# Side-chain choices in a minibinder for an anti-sigma factor antagonist

The target is an anti-sigma factor antagonist from Actinomycetota.

Target sequence: MDLSITRVDHGDRTVVHLGGEIDVYTAPLVREKLDEQIQAGRTDLVVDLTNVTFLDSTGLGVLVGRLKLARTRGGALRLVGTEERVLKVFSITGLDKVFEIHPDVESALAAAEAEASRPPTVTPGDRRP

Starting binder sequence: PPPPAEARAARLERELMAAAAEFLETARALEAAEPGSGEARRLERKRQAVFRRVMEIVRQTLQ

The predicted pose of the binder on its target:
């Protein structure tokens, strides 16, 4: 089974392009690559599924887990996908309500930029210098 | 001593993988079942139960 994983940085965001099949044999490689980015501090992620031809429950589990991990580090994980068969996996499981799924990388990056431009909401601890 | 937070996260991930697999397989079986049959009704109830379990696991994971 062939899986391709390519990383490209776009400023403060990291795009991870996946291609091929994501299943029990390849999902651990996806997990490892995403964990590597998050541990290196690249926590604002776009995972591009455009060239993914198959996605099963192991892939879904990896993606939900990495979404949590990114959020725990103050970041985000957005998806890009256009393949009807792959998008159907998200819609029938209800996970399309959990993930931001964009039609292209440009849209996902624009959403990330819009979110980063908002002032963070800090628990006040009302800090007055 | 209790399992560390990483062990709990790994367990929830595996539970989600299993629940999502069961959901997808149940949906496929329902497509193959004769409409209106007892098997179709049973599969529909299972599909709804597993869907709730998937979403509960997701909620616990993302807390």
């Amino acid at each position: 089974m062939d899986l391709s994983i390519t990383r490209v940085d776009h400023g403060d965001r990291t795009v991870v392009h996946l291609g091929g099949e994501i299943d029990v044999y390849t999902a651990p490689l996806v997990r490892e690559k995403l964990d590597e980015q998050i541990q290196a501090g690249r926590t604002d992620l776009v995972v591009d599924l455009t060239n993914v031809t198959f996605l099963d429950s192991t892939g879904l589990g990896v993606l939900v887990g990495r979404l949590k991990l990114a959020r725990t580090r103050g970041g985000a994980l957005r998806l890009v996908g256009t393949e009807e068969r792959v998008l159907k996996v998200f819609s029938i499981t209800g996970l399309d309500k959990v993930f931001e799924i964009h039609p292209d990388v440009e849209s996902a990056l624009a959403a990330a930029e819009a979110e980063a431009s908002r002032p963070p909401t800090v628990t006040p601890g009302d800090r007055r210098p | 001593p209790p399992p560390p937070a990483e062990a709990r996260a790994a367990r929830l991930e595996r539970e989600l993988m299993a629940a999502a697999a069961e959901f997808l397989e149940t949906a496929r079986a329902l497509e193959a079942a004769e409409p209106g049959s007892g098997e179709a009704r049973r599969l529909e109830r299972k599909r709804q139960a597993v869907f709730r379990r998937v979403m509960e696991i997701v909620r616990q994971t993302l807390q």

All structures and binding effects here are computed, and only experiments could confirm them.

## 1. Val58→Tyr

Problem: True or false: Val58→Tyr changes the starting binder's affinity very little.

Solution: False; predicted binding deteriorates. Val58, on the binder's second helix, rests against target Leu95 and Val98. Tyrosine cannot be placed reliably, perhaps because its ring is too large for this hydrophobic patch. The starting design remains the parent.

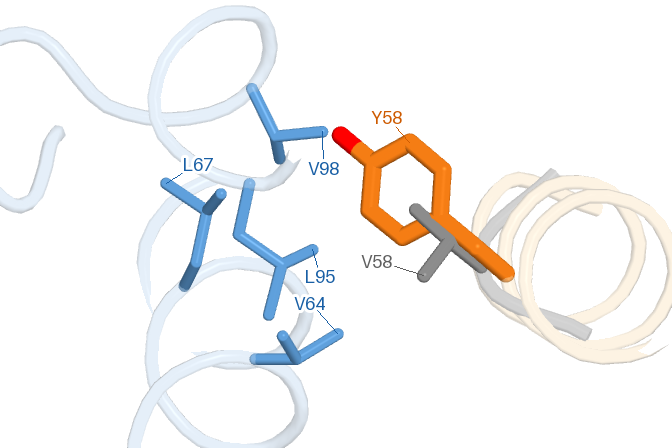
Val58→Tyr overlaid on the parent's pose, with the old side chain gray, the new one orange, and target Val64, Leu67, Leu95 and Val98 blue. Each close-up shows one of several predicted models, with close polar atoms joined by dashes; the text counts only contacts that most of the models share.

## 2. Glu13→Lys

Problem: Can the Glu13→Lys mutant out-bind the parent?

Solution: No, it is predicted to fall far short. Glu13, on the binder's first helix, forms salt bridges with target Arg31 and Arg66 and lies against Gly61. Lysine's position is uncertain, but both arginines would probably repel its positive charge.

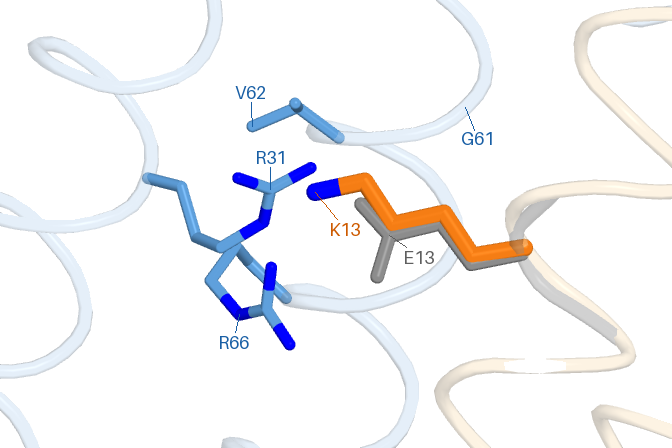
Glu13→Lys overlaid on the parent's pose, with target Arg31, Gly61 and Arg66.

## 3. Val58→Glu

Problem: Does Val58→Glu show enhanced affinity over the parent?

Solution: No, computed affinity is greatly diminished. Glutamate finds no clear position where valine meets target Leu95 and Val98. Burying a charge against these nonpolar residues is probably costly.

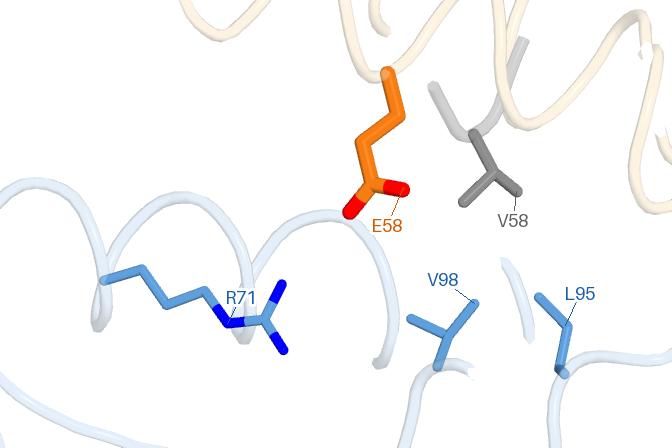
Val58→Glu beside target Arg71, Leu95 and Val98.

## 4. Glu13→Asp

Problem: Rank Glu13→Asp against the parent: which binds more strongly?

Solution: The parent, by a wide predicted margin. Aspartate keeps the charge but is one methylene shorter. Its placement is unresolved, and it may be unable to reach target Arg31 and Arg66 together.

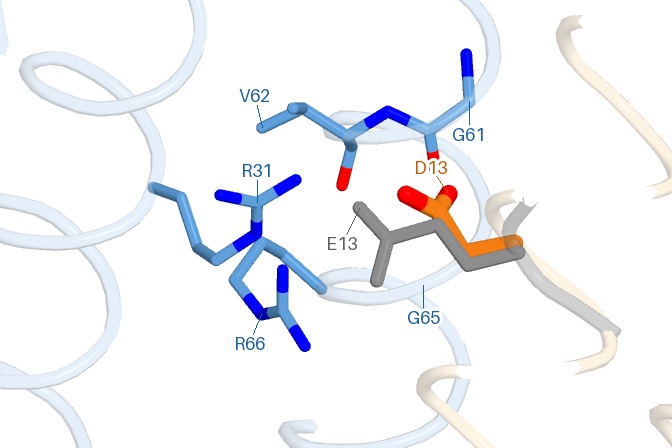
Glu13→Asp overlaid on the parent's pose, with target Arg31 and Arg66.

## 5. Ala20→Glu

Problem: Does Ala20→Glu render the binder less effective?

Solution: Yes, much less effective in the prediction. Ala20, on the binder's first helix, sets its methyl group against target Ser57. Glutamate has no dependable placement, and a long, charged chain probably cannot fit so close to the target helix.

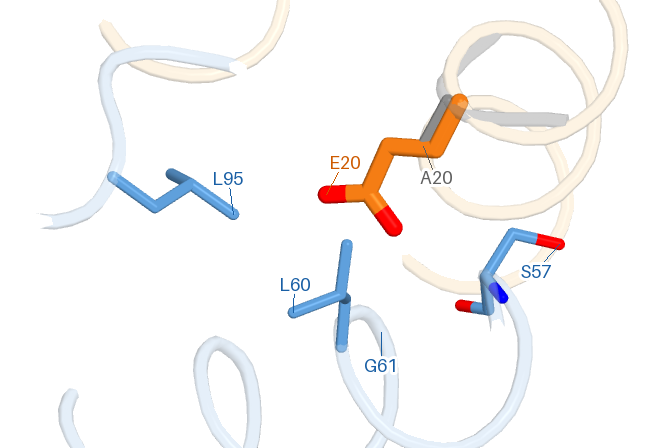
Ala20→Glu overlaid on the parent's pose, with target Ser57, Leu60 and Leu95.

## 6. Thr61→Gln

Problem: Does binding survive Thr61→Gln intact?

Solution: No, modelled binding weakens sharply. Thr61, near the end of the binder's second helix, contacts target Val64 and Lys68. Glutamine's contacts are uncertain; although also polar, it may be too long here.

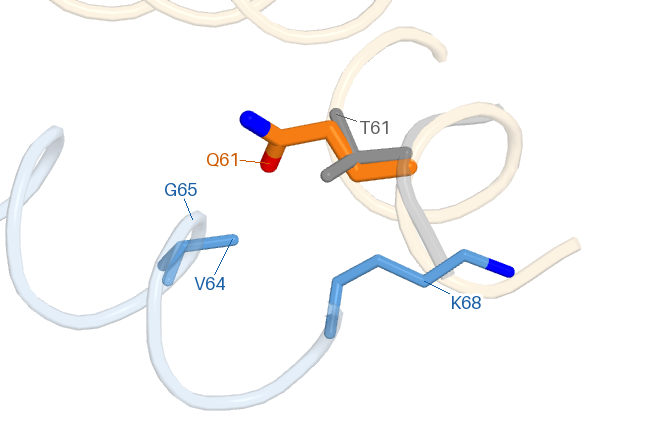
Thr61→Gln overlaid on the parent's pose, with target Val64, Gly65 and Lys68.

## 7. Leu62→Ile

Problem: True or false: compared with the parent, Leu62→Ile changes binding very little.

Solution: False; binding is expected to deteriorate. Leu62 ends the binder's second helix and leans on target Leu67 and Lys68. Isoleucine, which cannot be positioned with confidence, has the same volume but branches nearer the backbone, so shape seems to matter.

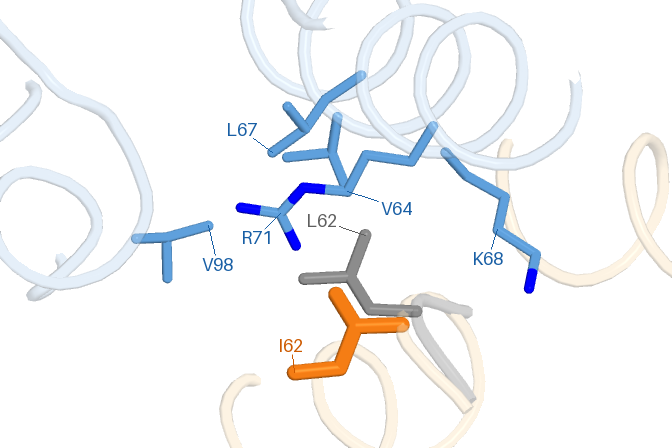
Leu62→Ile overlaid on the parent's pose, with target Leu67, Lys68 and Arg71.

## 8. Glu13→Arg

Problem: Can the Glu13→Arg mutant out-bind the parent?

Solution: No, its computed binding falls far short. The replacement removes the acidic partner of target Arg31 and Arg66. No reliable arrangement emerges, and bringing a third arginine to that pair is probably repulsive.

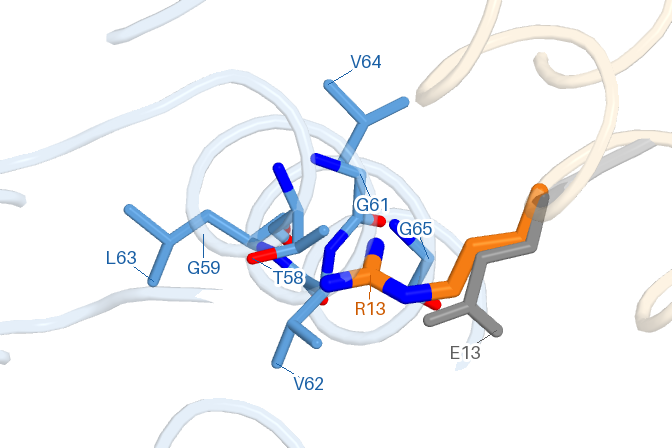
Glu13→Arg overlaid on the parent's pose, with target Thr58, Gly61, Val62 and Gly65.

## 9. Ala27→Val

Problem: Does Ala27→Val show enhanced affinity over the parent?

Solution: Yes, predicted affinity is greatly enhanced. Ala27, on the binder's first helix, makes no consistent contact, whereas valine just grazes target Ile92. It may extend the hydrophobic interface, though so light a touch hardly explains so large a gain. This mutant becomes the parent.

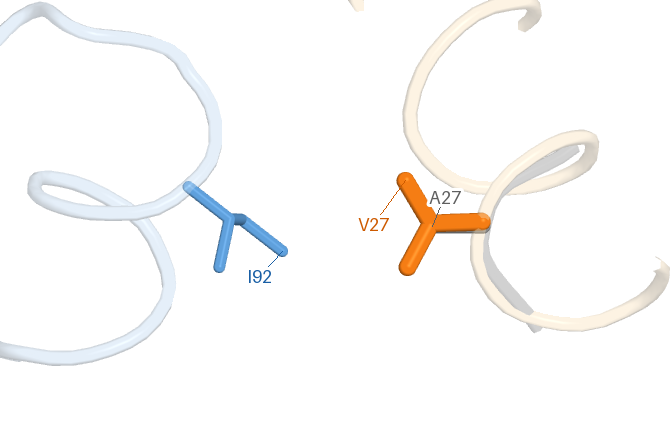
Ala27→Val beside target Ile92.

## 10. Ala21→Thr/Leu24→Ala

Problem: Rank Ala21→Thr/Leu24→Ala against the parent: which binds more strongly?

Solution: The parent is predicted to bind far more strongly. On the binder's first helix, Ala21 brushes target Ser57, while Leu24 covers target Ile92 and Thr93. Neither new residue is reliably placed. Crowding at 21, lost packing at 24, or both could be responsible.

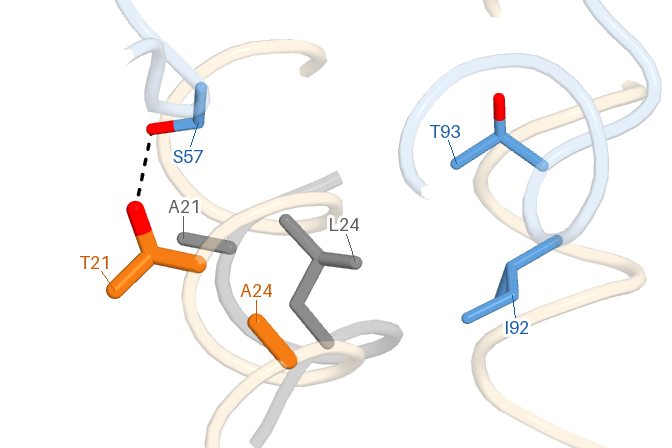
Ala21→Thr/Leu24→Ala beside target Ser57, Ile92 and Thr93.

## 11. Ala21→Ile

Problem: Does Ala21→Ile render the binder less effective?

Solution: Yes, it is modelled as far less effective. Alanine only skims target Ser57, yet isoleucine finds no clear position. A light contact need not mean spare room, and a branched side chain may crowd this spot.

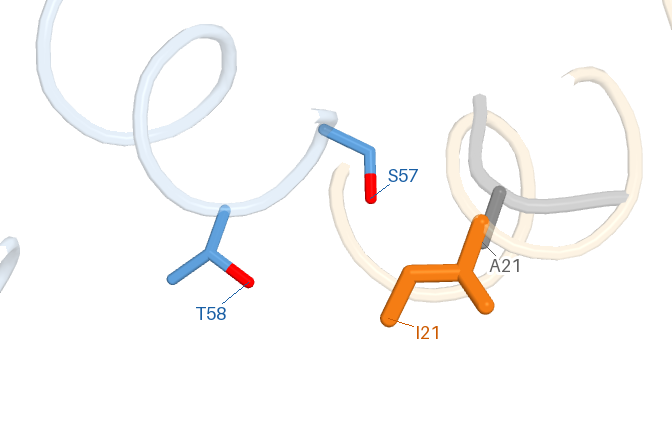
Ala21→Ile beside target Ser57 and Thr58.

## 12. Glu13→Ser/Thr61→Leu

Problem: Does binding survive Glu13→Ser/Thr61→Leu intact?

Solution: No, predicted binding weakens severely. Serine cannot form salt bridges with target Arg31 and Arg66, and leucine adds bulk where threonine meets target Val64. Both placements are uncertain, and their effects cannot be separated.

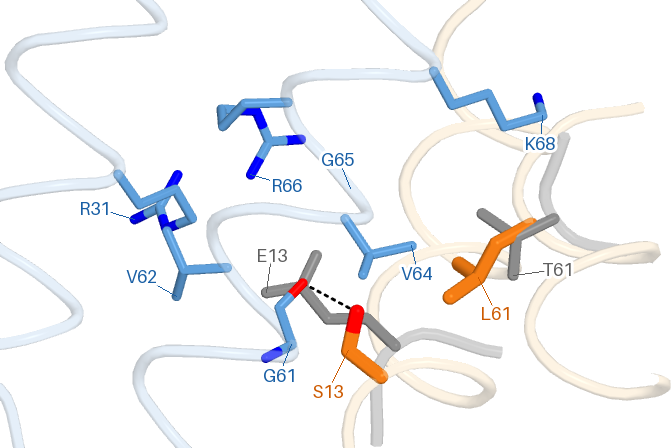
Glu13→Ser/Thr61→Leu beside target Arg31, Val64, Arg66 and Lys68.

## 13. Leu24→Tyr

Problem: True or false: Leu24→Tyr changes binding very little.

Solution: False; computed binding deteriorates greatly. Leucine lies against target Ile92 and Thr93, whereas tyrosine meets Leu60 and Val89 instead. These new contacts apparently fail to make up for the old, perhaps because the rigid ring and its hydroxyl fit the nonpolar surface poorly.

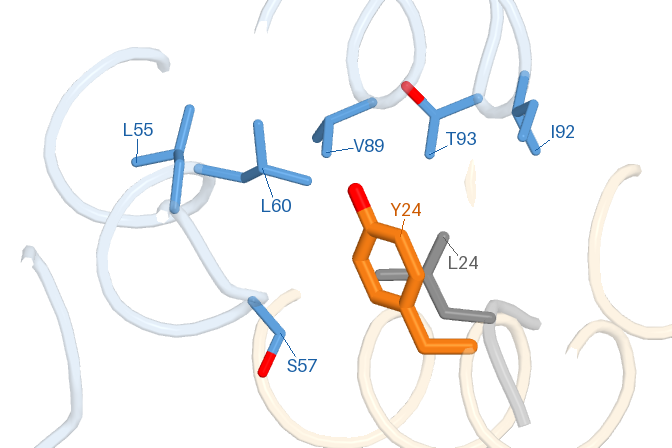
Leu24→Tyr beside target Leu60, Val89, Ile92 and Thr93.

## 14. Val58→Met/Leu62→Glu

Problem: Can Val58→Met/Leu62→Glu out-bind the parent?

Solution: No, it is expected to fall far short. Methionine lengthens the side chain facing target Leu95 and Val98, while glutamate puts a charge where leucine meets target Leu67 and Lys68. Neither has a trustworthy placement, and either could disrupt the packing.

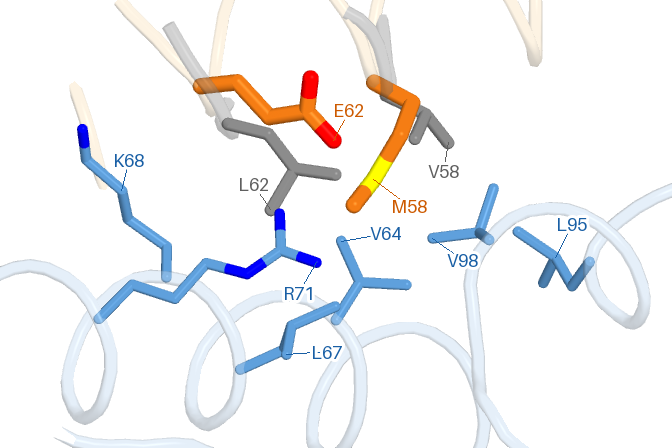
Val58→Met/Leu62→Glu overlaid on the parent's pose, with target Leu67, Lys68, Leu95 and Val98.

## 15. Glu13→Trp

Problem: Does Glu13→Trp show enhanced affinity over the parent?

Solution: No, predicted affinity is much diminished. Tryptophan gives up the salt bridges to target Arg31 and Arg66. Its position is unresolved, but its large ring may also crowd target Gly61.

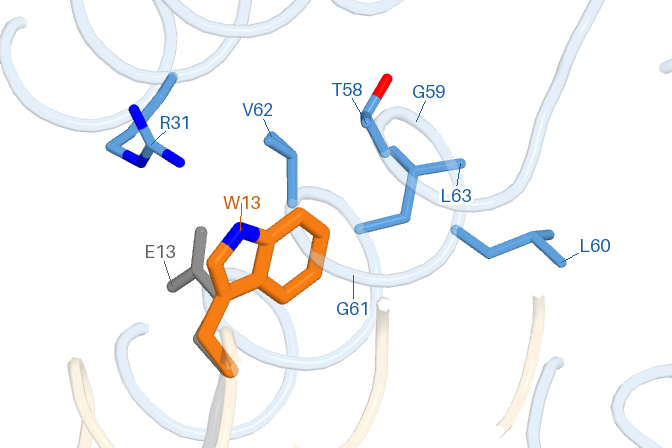
Glu13→Trp overlaid on the parent's pose, with target Arg31, Thr58 and Gly61.

## 16. Phe51→Tyr

Problem: Rank Phe51→Tyr against the parent: which binds more strongly?

Solution: The mutant appears stronger in the prediction. From the binder's second helix, either ring rests on target Thr93 and Gly94, so the contacts do not explain the gain. The added hydroxyl may suit the polar surroundings near target Lys97. Tyr51 is carried forward.

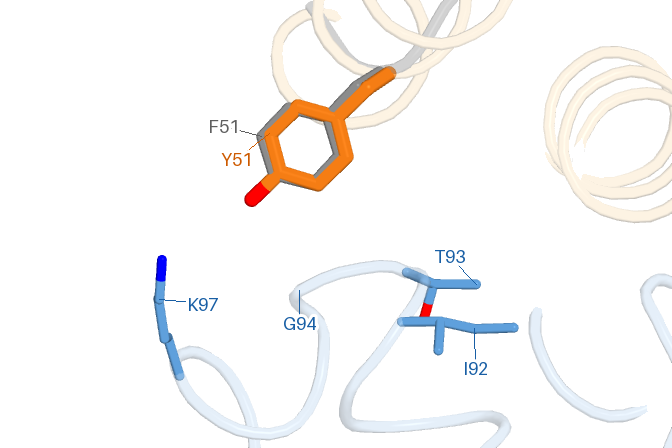
Phe51→Tyr beside target Thr93, Gly94 and Lys97.

## 17. Phe23→Thr

Problem: Does Phe23→Thr render the binder less effective?

Solution: No, it is predicted to be more effective. Phe23, on the binder's first helix, contacts target Ile92 and Thr93; threonine keeps only Ile92. However, binder Leu24 now meets target Val89 and Thr93, and binder Val27 settles against target Ile92, although binder Val58 loses target Leu95. Removing the ring may let its neighbours sit closer. This mutant becomes the parent.

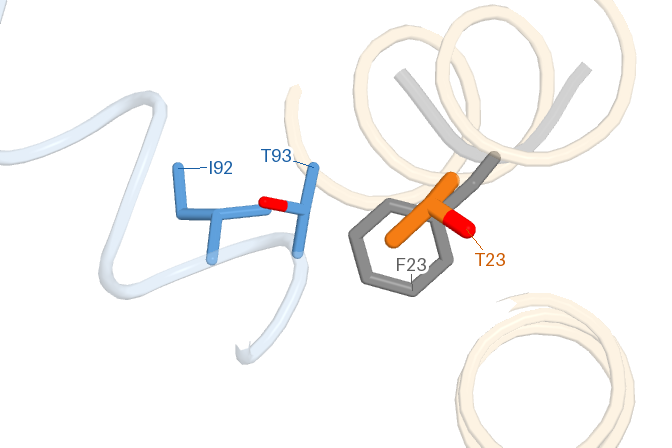
Phe23→Thr beside target Ile92 and Thr93.

## 18. Pro3→Ser/Thr23→Leu

Problem: Does binding survive Pro3→Ser/Thr23→Leu intact?

Solution: Yes, and modelled binding improves. Binder Leu23 reaches both target Ile92 and Thr93, and binder Val58 regains target Leu95. Position 3, in a binder loop, makes no consistent contact before or after. Leucine may restore packing without a ring's bulk, but neither replacement is tested alone. Both are kept.

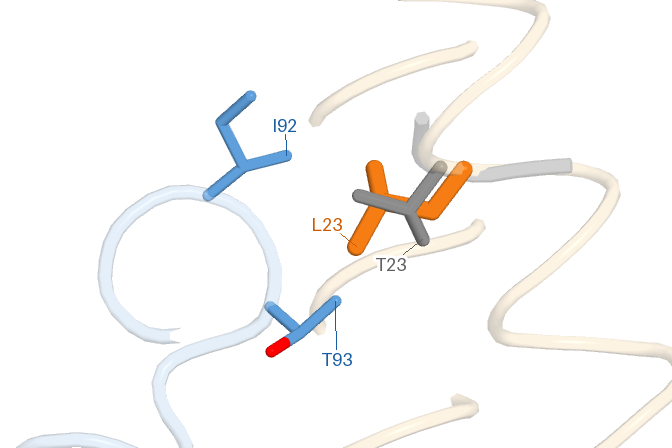
Thr23→Leu beside target Ile92 and Thr93.

## What the predictions favor

The best design carries Pro3→Ser/Phe23→Leu/Ala27→Val/Phe51→Tyr and is predicted to bind far better than the start.

Final binder sequence: PPSPAEARAARLERELMAAAAELLETVRALEAAEPGSGEARRLERKRQAVYRRVMEIVRQTLQ

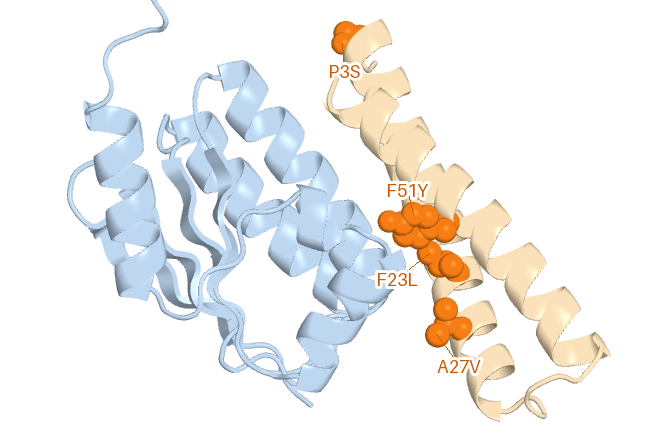
The final complex, with the target pale blue, the binder pale orange, and side chains that differ from the start as orange spheres.

On the binder's first helix, the predictions favor glutamate at 13, with the charge and reach to bridge target Arg31 and Arg66. Binder Leu16, Met17 and Ala20 line the target helix from Ser57 to Val64, with Met17 making a backbone hydrogen bond to Ser57; positions 20 and 21 seem best kept small. Aliphatic side chains, Leu23, Leu24 and Val27, gather around target Ile92, and in the final model binder Glu31 forms a salt bridge with target Lys88.

On the second helix, they favor tyrosine at 51, which covers target Thr93 and Gly94 and, in the final model, hydrogen-bonds to Lys97. Binder Met55 also meets Gly94. Compact Val58 and Thr61, followed by Leu62, fit the target surface formed by Val64, Leu67, Lys68, Leu95 and Val98, while binder Gln63 adds a backbone hydrogen bond to Lys68.

The predictions argue against shortening, neutralizing or reversing the acid at binder position 13, placing glutamate at 20 or 58, using aromatic rings at 23, 24 or 58, enlarging 21 or 61, and moving the branch point at 62.